Mutations in a minibinder designed against GreA

The target is transcription elongation factor GreA from Chloroflexota.

Target sequence: MEAVTLTSEGYQELKAELSALQGERPGIADDIRKAAADKDFHENAPLDAAKDHQGMVEARIRQLETILKSAVVTTKKGDSAKVILGSTVTLQDLSSNEELRYTLVNPSEASPSKGKLSIDSPTGKALLSRRQGETIAVAAPAGTLHYRIARIDN

Starting binder sequence: SKLLKRAALYMIKFAIGEMERRGGDPSKFKELLKEYEEKFKKNEKMKRKDYKKLKKEVKKILSQ

Predicted structure:
Amino acid sequence: MEAVTLTSEGYQELKAELSALQGERPGIADDIRKAAADKDFHENAPLDAAKDHQGMVEARIRQLETILKSAVVTTKKGDSAKVILGSTVTLQDLSSNEELRYTLVNPSEASPSKGKLSIDSPTGKALLSRRQGETIAVAAPAGTLHYRIARIDN
Amino acid sequence: SKLLKRAALYMIKFAIGEMERRGGDPSKFKELLKEYEEKFKKNEKMKRKDYKKLKKEVKKILSQ
Repeated sequence: MEAVTLTSEGYQELKAELSALQGERPGIADDIRKAAADKDFHENAPLDAAKDHQGMVEARIRQLETILKSAVVTTKKGDSAKVILGSTVTLQDLSSNEELRYTLVNPSEASPSKGKLSIDSPTGKALLSRRQGETIAVAAPAGTLHYRIARIDN
Repeated sequence: SKLLKRAALYMIKFAIGEMERRGGDPSKFKELLKEYEEKFKKNEKMKRKDYKKLKKEVKKILSQ
């Protein structure tokens, strides 16, 4: 399993999520116990729902434990002439001259509405290892998008 | 049906997280979350048929 690289903020957010989910375990176990005690030969939707909830929580806990166990935390102060994980990039859309600003993050930290772009996204993949002034082409359903990297903030 | 409400909300929140991690568009799930949160603030009950329907819809969207 490859090491996962995270920003410091991303690491702390994942730790907080793990802690919150672990804190839910006793309540979920109690819900299952109470629903199961009201036994019926027919359908028990509350029990099924409690088990669905448990399954989703435990699956996410396993994901987070794996990520955090192998995580390498980057600092934003690292010197870099290239776009890397954690970089904030200013892109100029060459067709519209609009400027876009994104911070590159791991998929687990992705939040496009907050300007956090996954390195696994088409645009993120195209940006990695590029330098200021370079032009990238990104295939999208509506056609190829062309951007220039106007600025890289590390 | 307190359990049904809790499971329904968590399922939608989980789906939002999964969609974002895939680099997909979570907008449908975010709208669905708002809808159910408003319903539950008004003390609307979650019926087992509604829970099963929601589960199928979430699974369908995630499999696309």

All structures and binding effects described here are computed rather than measured, and the predictions could be mistaken.

Applied together to the starting binder, p.Glu18Tyr, p.Arg21Lys and p.Glu31Asp are predicted to be detrimental to binding. In the parent sequence, Glu18 of the first helix grazes target Gln63, Arg21 lies against target Arg60 despite their shared positive charge, and the binder's Glu31, in the second helix, has no lasting contact. The variant cannot be placed reliably on the target, so its contacts offer no explanation, and it is set aside.

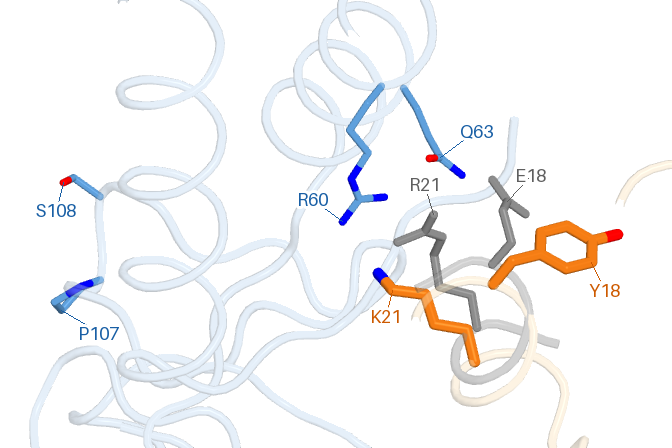
Binder mutations p.Arg21Lys and p.Glu18Tyr with target Arg60, Gln63, Pro107 and Ser108; in the close-ups, old side chains are gray, new ones orange and target residues blue. Only one of the repeated predictions is pictured each time, with dashes for its possible hydrogen bonds; the text follows the consensus of the predictions, so the two can differ.

Following p.Arg6Lys, the binder is expected to bind much more tightly. Arg6, in the first helix, forms a salt bridge with target Asp31 and rests against target His53. Lysine keeps the bridge and gives up the histidine contact. Since no contact is gained, a possible explanation is that the broad guanidinium group of arginine fits this spot poorly and a slimmer side chain relieves it. This variant becomes the parent sequence.

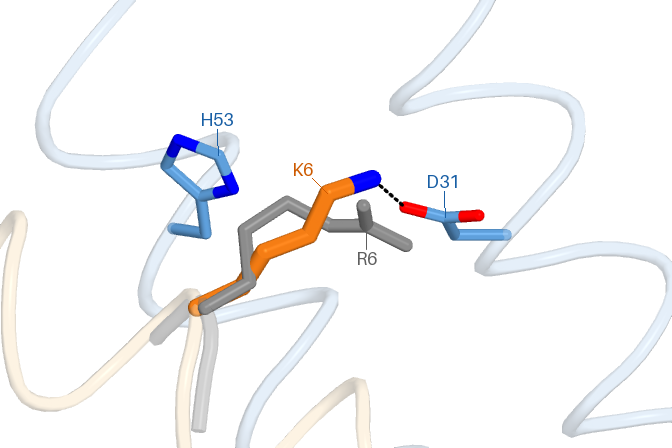
Binder mutation p.Arg6Lys with target Asp31 and His53.

The predicted interface for p.Met19Lys is about as good as that of the parent sequence. Neither side chain at this first-helix position keeps contact with the target, which may be why the added charge matters little. Met19 stays.

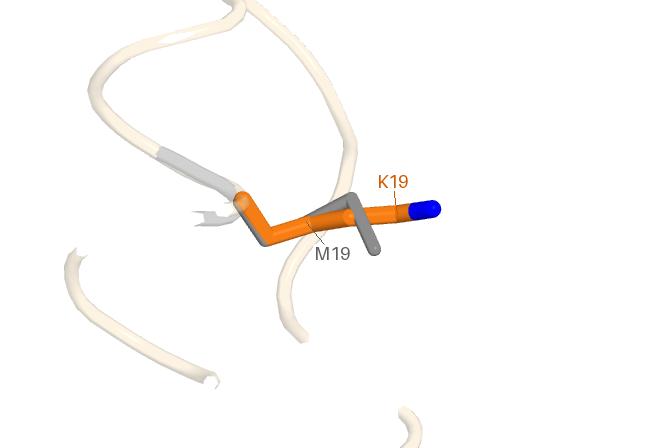
Binder mutation p.Met19Lys, with the old binder laid onto the new pose and no target residue close enough to draw.

With p.Lys6Arg, p.Arg21Gly and p.Lys52Tyr, the binder appears in the model to bind less tightly. Arg6 returns to target His53 while still pairing with Asp31, and Gly21 loses the contact with target Arg60. In the third helix, Tyr52 trades a salt bridge with target Glu43 for packing against Ala45 and Asp48 and a hydrogen bond to the latter. Binder Tyr10 also leaves target Leu21. Undoing the earlier gain at position 6 could account for the decline, although the other mutations may contribute. None is kept.

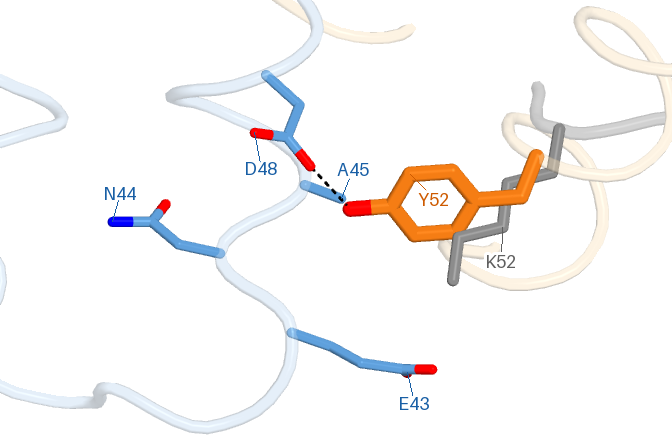
Binder mutation p.Lys52Tyr with target Glu43, Asn44, Ala45 and Asp48.

The combination of p.Tyr10Trp, p.Arg21Leu and p.Arg22Pro is predicted to be strongly detrimental. Tyr10, in the first helix, lies against target Leu21, His53, Met56 and Val57, and tryptophan preserves all of these while adding a hydrogen bond to His53. Leu21 of the binder no longer reaches target Arg60, and position 22 makes no contact before or after. Proline lacks the backbone NH that a helix needs and may disturb the end of this one, but the cause is not isolated. The parent sequence stands.

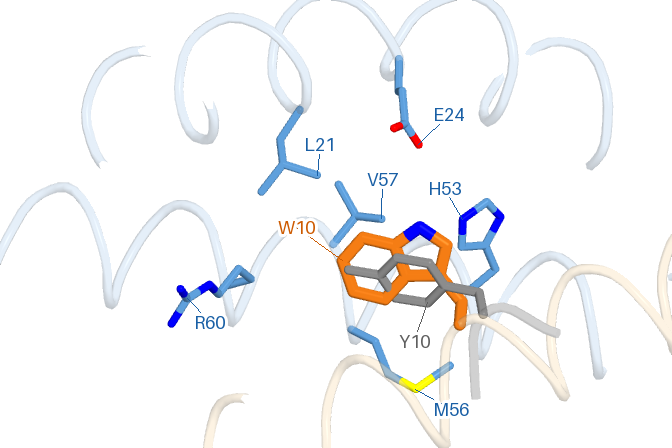
Binder mutation p.Tyr10Trp with target Leu21, Glu24, His53, Met56, Val57 and Arg60.

After p.Glu20Asp, the binder is expected to bind about as tightly as the parent sequence. Glu20, late in the first helix, has no stable partner, whereas the shorter aspartate touches Pro112 in a target loop. A carboxylate has little to offer a proline ring, which may explain the lack of benefit. Glu20 is retained.

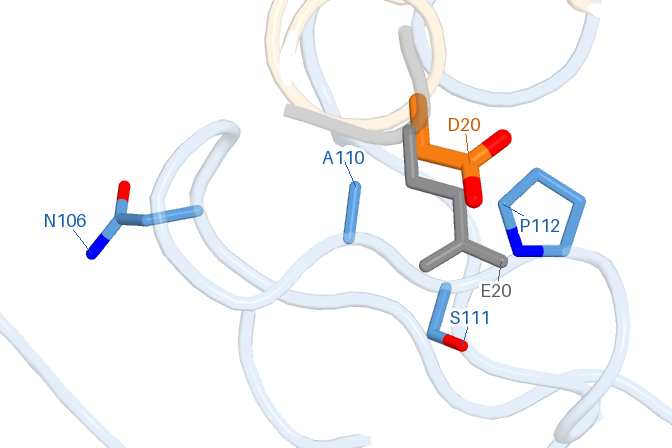
Binder mutation p.Glu20Asp with target Asn106, Ala110, Ser111 and Pro112.

For p.Leu4Pro, p.Tyr51Arg and p.Lys55Met, the predicted interface is far worse than that of the parent sequence. All three replace contacting residues. Leu4, near the amino terminus, covers target Ala45, Pro46 and Ala49. In the third helix, Tyr51 packs against Ala49 and hydrogen-bonds to target Asp52, with which Lys55 forms a salt bridge. No dependable pose emerges for the variant. Replacing both partners of Asp52 at once is a plausible cause, though the proline may also matter, and the set is discarded.

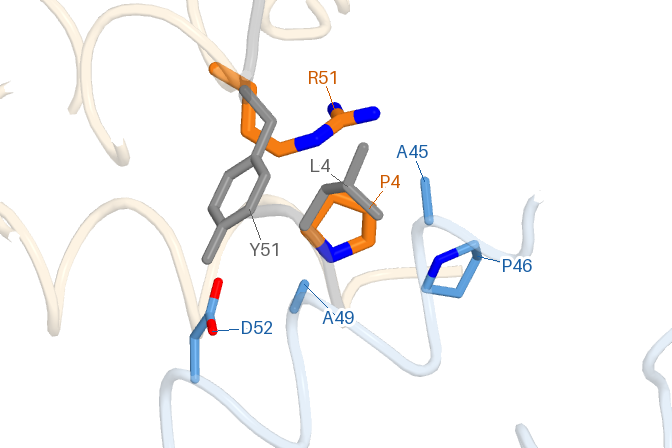
Binder mutations p.Tyr51Arg and p.Leu4Pro with target Ala45, Pro46, Ala49 and Asp52, the variant laid onto the earlier design's pose.

With p.Gly23Asn, p.Arg48Met and p.Lys52Tyr, the modelled binder appears to bind about as tightly as before. Loop position 23 remains out of contact. In the third helix, Met48 rests on target Ala45 as arginine does, suggesting that this contact needs no charge. Tyr52 again exchanges the bridge to target Glu43 for packing on Ala45 and a hydrogen bond to Asp48. That exchange is tolerated here, making it a less likely cause of the earlier decline. The parent sequence is unchanged.

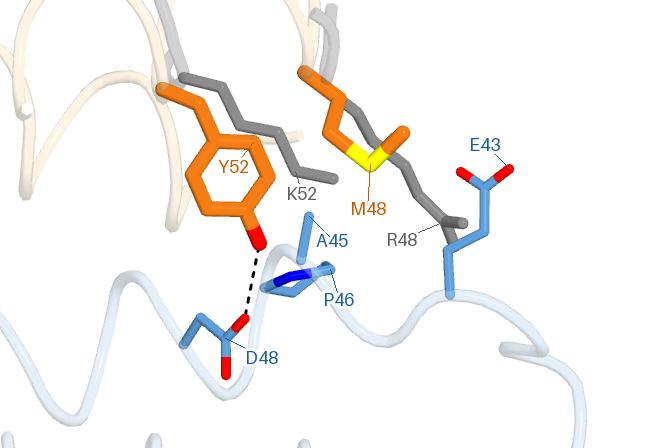
Binder mutations p.Arg48Met and p.Lys52Tyr with target Glu43, Ala45, Pro46 and Asp48.

Introduced together, p.Ser1Tyr, p.Arg21Trp and p.Asp25Asn are predicted to be very harmful to binding. In the parent sequence, Ser1 only brushes target Pro46, Arg21 meets target Arg60, and loop residue Asp25 has no steady partner. The variant has no reliable pose and is dropped. Each replacement of Arg21 has accompanied a decline, so its like-charge contact may be less of a defect than it looks; guanidinium groups can stack. Other mutations are present in every case, however.

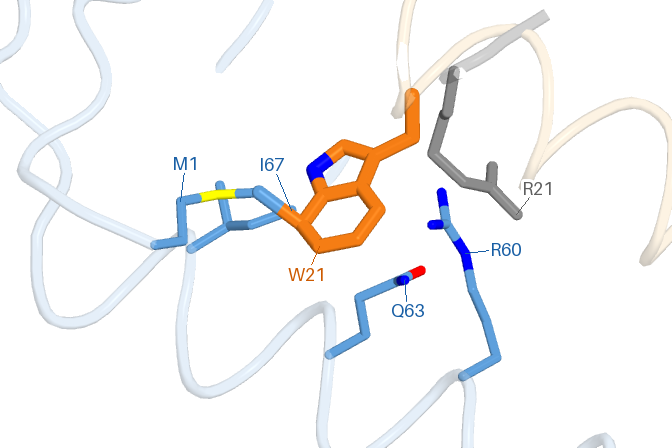
Binder mutation p.Arg21Trp with target Met1, Arg60, Gln63 and Ile67.

Following p.Gly23Glu, binding is expected to remain about the same. Like glycine and asparagine, glutamate in the loop after the first helix finds no lasting partner on the target. The mutation is not adopted.

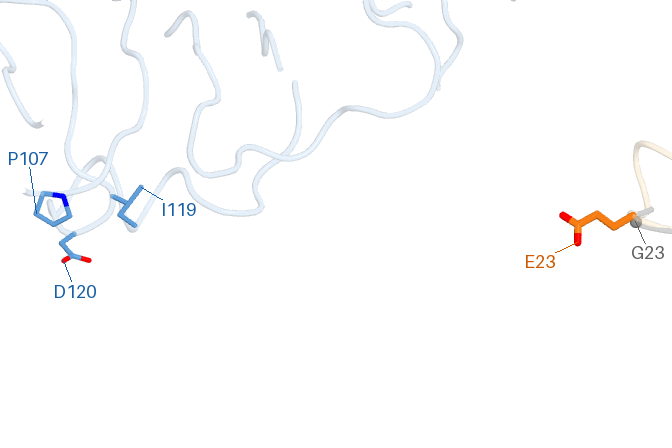
Binder mutation p.Gly23Glu with target Pro107, Ile119 and Asp120.

The interface computed for p.Tyr10Lys roughly equals that of the parent sequence. Lysine keeps the contact with target His53, loses those with Leu21, Met56 and Val57, and forms a salt bridge with target Glu24. Elsewhere, binder Lys52 loses its bridge to target Glu43. The new ion pair may offset these losses, and an aromatic ring appears dispensable here. Tyr10 nevertheless remains.

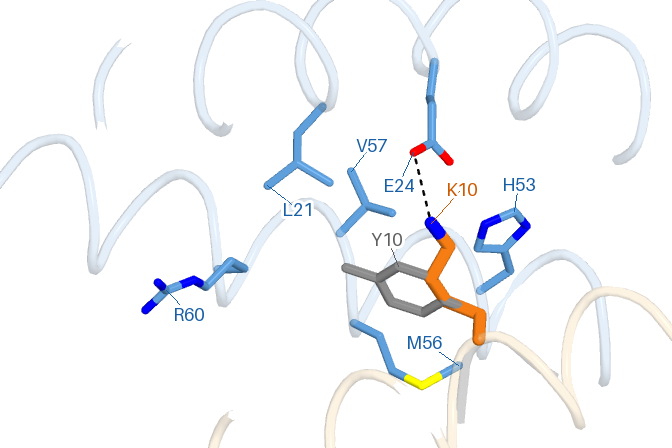
Binder mutation p.Tyr10Lys with target Leu21, Glu24, His53, Met56, Val57 and Arg60.

With p.Arg22Met, predicted binding appears essentially unchanged. Neither residue engages the target from the end of the first helix. Tolerance of methionine, which suits a helix, suggests that any harm from the earlier proline would come from its backbone geometry rather than the lost charge. Arg22 is kept.

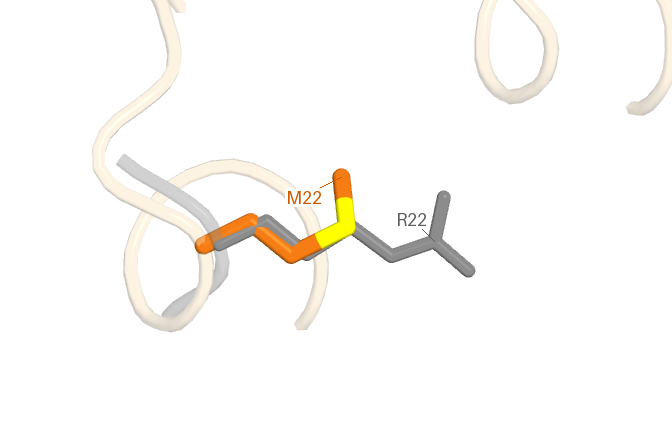
Binder mutation p.Arg22Met, with no target residue close enough to draw.

Applied to this binder, p.Leu3Phe is predicted to be detrimental. Leu3, near the amino terminus, packs against target Asp31 and Pro46. Phenylalanine keeps both contacts and also reaches target Ala35. The wider contact brings no advantage, perhaps because a rigid ring fits this space less comfortably than leucine. Leu3 stays.

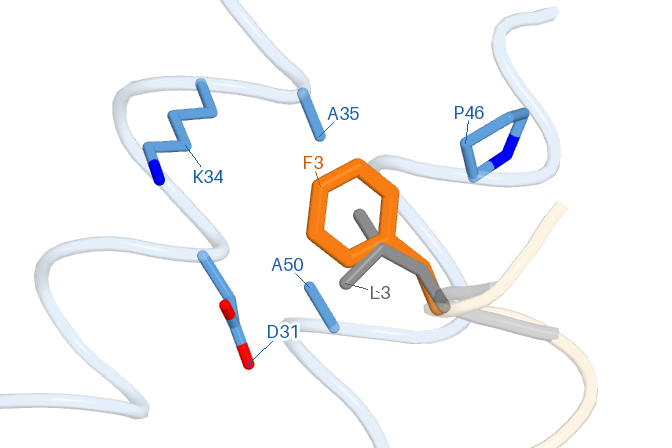
Binder mutation p.Leu3Phe with target Asp31, Lys34, Ala35, Pro46 and Ala50.

After p.Glu20Lys, p.Tyr51Phe and p.Lys52Arg, the binder is expected to bind far less tightly. Glu20 has no stable contact to lose, but phenylalanine lacks the hydroxyl through which Tyr51 can bond to target Asp52, and arginine enlarges the partner of target Glu43. The pose is too uncertain to show which change matters. Both variants that replace Tyr51 fare badly, which suggests a role for that residue without establishing it. These mutations are not retained.

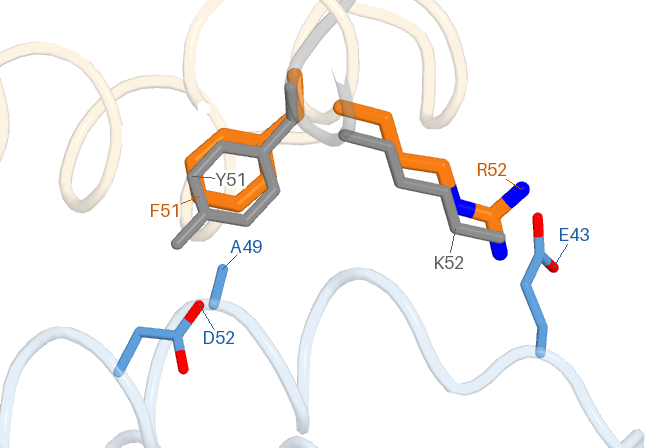
Binder mutations p.Tyr51Phe and p.Lys52Arg with target Glu43, Ala49 and Asp52.

The predicted interface for p.Lys6Gln is on a par with that of the parent sequence. Glutamine makes only a glancing contact with target Asp31, so the salt bridge disappears at no clear cost. This supports the inference that the earlier gain comes from removing arginine more than from any bond lysine makes. Lys6 is kept.

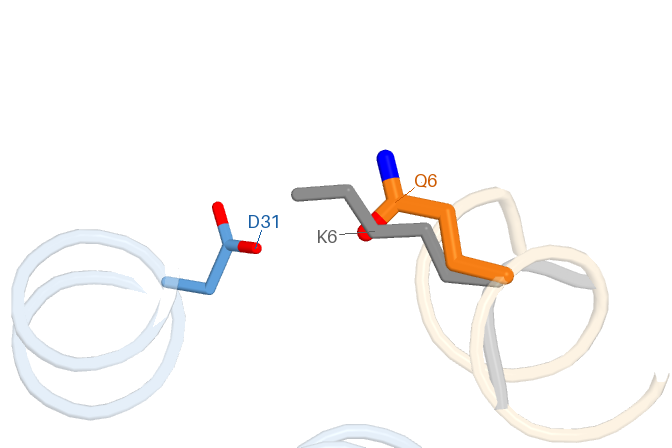
Binder mutation p.Lys6Gln with target Asp31, the old binder laid onto the new pose.

With p.Leu4Asp, p.Ala7Tyr and p.Arg48Ala, the binder appears in the model to bind more tightly. Ala7, in the first helix, touches only target Ala49, whereas tyrosine spreads over Ala49, Ala50 and His53 and hydrogen-bonds to Asp31. Asp4 gives up leucine's contacts with target Ala45, Pro46 and Ala49, and Ala48 merely skims Ala45. The pose shifts: binder Phe14 gains target Val57, Leu3 leaves target Asp31, and Tyr10 leaves target Leu21 and Met56. Small alanines on the target plausibly leave room for a ring whose hydroxyl can reach the aspartate, but the gain belongs to the three mutations jointly. All enter the parent sequence.

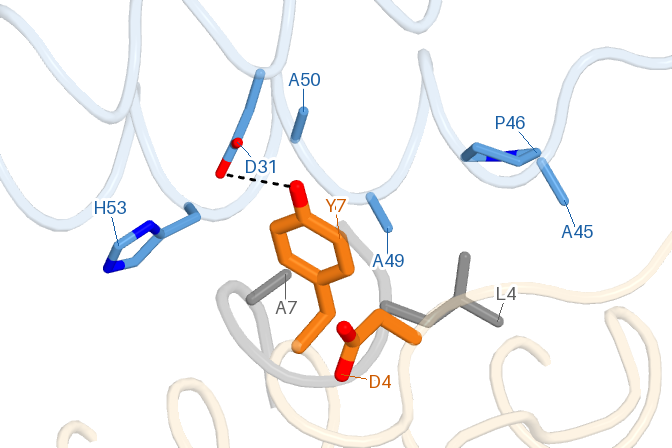
Binder mutations p.Ala7Tyr and p.Leu4Asp with target Asp31, Ala45, Pro46, Ala49, Ala50 and His53.

Applied to this new parent sequence, p.Tyr7Gln, p.Tyr10Trp and p.Lys55Glu are predicted to be severely detrimental. They remove the ring at position 7, enlarge the one that rests on target His53, and turn the salt-bridge partner of target Asp52 into another acid. Lost packing and charge repulsion are both reasonable explanations, but without a trustworthy pose neither can be confirmed. The variant is set aside.

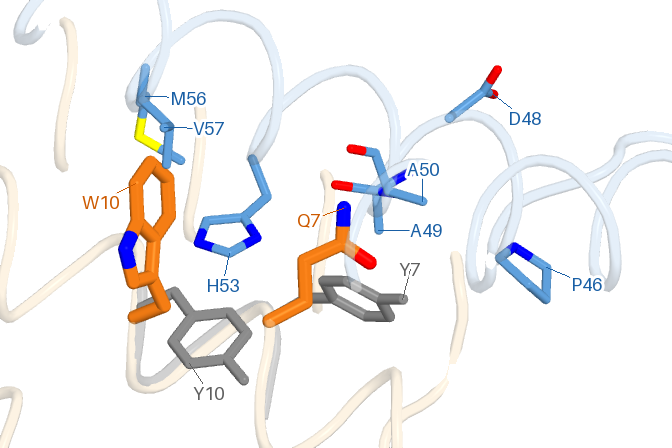
Binder mutations p.Tyr7Gln and p.Tyr10Trp with target Pro46, Asp48, Ala49, Ala50, His53, Met56 and Val57, the variant laid onto the earlier design's pose.

Following p.Tyr7Ser, p.Gly23Asn and p.Asp25Met, the binder is expected to bind much less tightly. Serine touches target Ala49 and hydrogen-bonds to its backbone, but loses Asp31, Ala50 and His53. Binder Tyr10 gains target Met56 and Val57, Lys55 adds packing against target Asp52, and Phe14 loses Val57. Neither loop position contacts the target before or after, so the missing tyrosine is the likeliest cause, although it is not tested alone. The parent sequence stands.

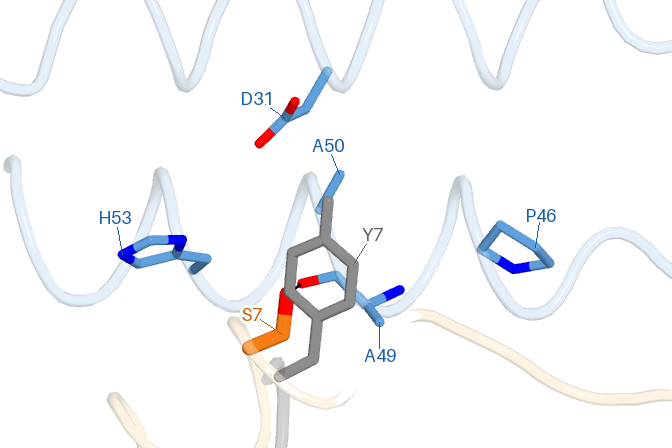
Binder mutation p.Tyr7Ser with target Asp31, Pro46, Ala49, Ala50 and His53.

The best design overall carries p.Leu4Asp, p.Arg6Lys, p.Ala7Tyr and p.Arg48Ala. It is predicted to bind far better than the starting binder, through a confidently modelled interface.

Final binder sequence: SKLDKKYALYMIKFAIGEMERRGGDPSKFKELLKEYEEKFKKNEKMKAKDYKKLKKEVKKILSQ

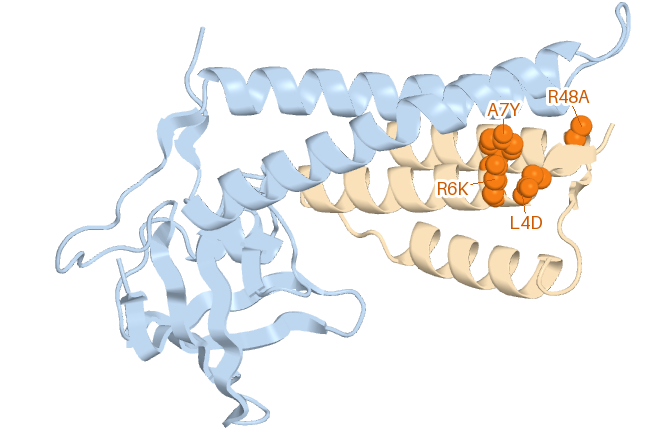
The whole final complex, with the target pale blue, the binder pale orange and the side chains that differ from the start shown as orange spheres.

The predictions favor a binder whose first helix covers the target's helical surface from Ala49 to Val57. Position 7 appears best served by tyrosine, with its ring on target Ala49, Ala50 and His53 and its hydroxyl at Asp31. Position 6 prefers lysine or glutamine to arginine, and position 3, beside target Pro46, prefers leucine to phenylalanine. Position 10, against target His53, accepts tyrosine or, in the earlier pose, lysine. The nonpolar Met11 and Phe14 cover target Met56, with Phe14 also reaching Val57, though neither is varied.

On the third helix, the predictions favor keeping Tyr51 and Lys55 as hydrogen-bond and salt-bridge partners for target Asp52, while the bridge from Lys52 to target Glu43 seems replaceable. Arg21 is also worth preserving against target Arg60, although the evidence at positions 21, 51 and 55 comes only from combined mutations. The changes to avoid are arginine at position 6, phenylalanine at position 3 and, less certainly, loss of the ring at position 7, an acid facing target Asp52 or proline in the first helix. Single substitutions at the peripheral positions 19, 20, 22 and 23 bring no predicted gain.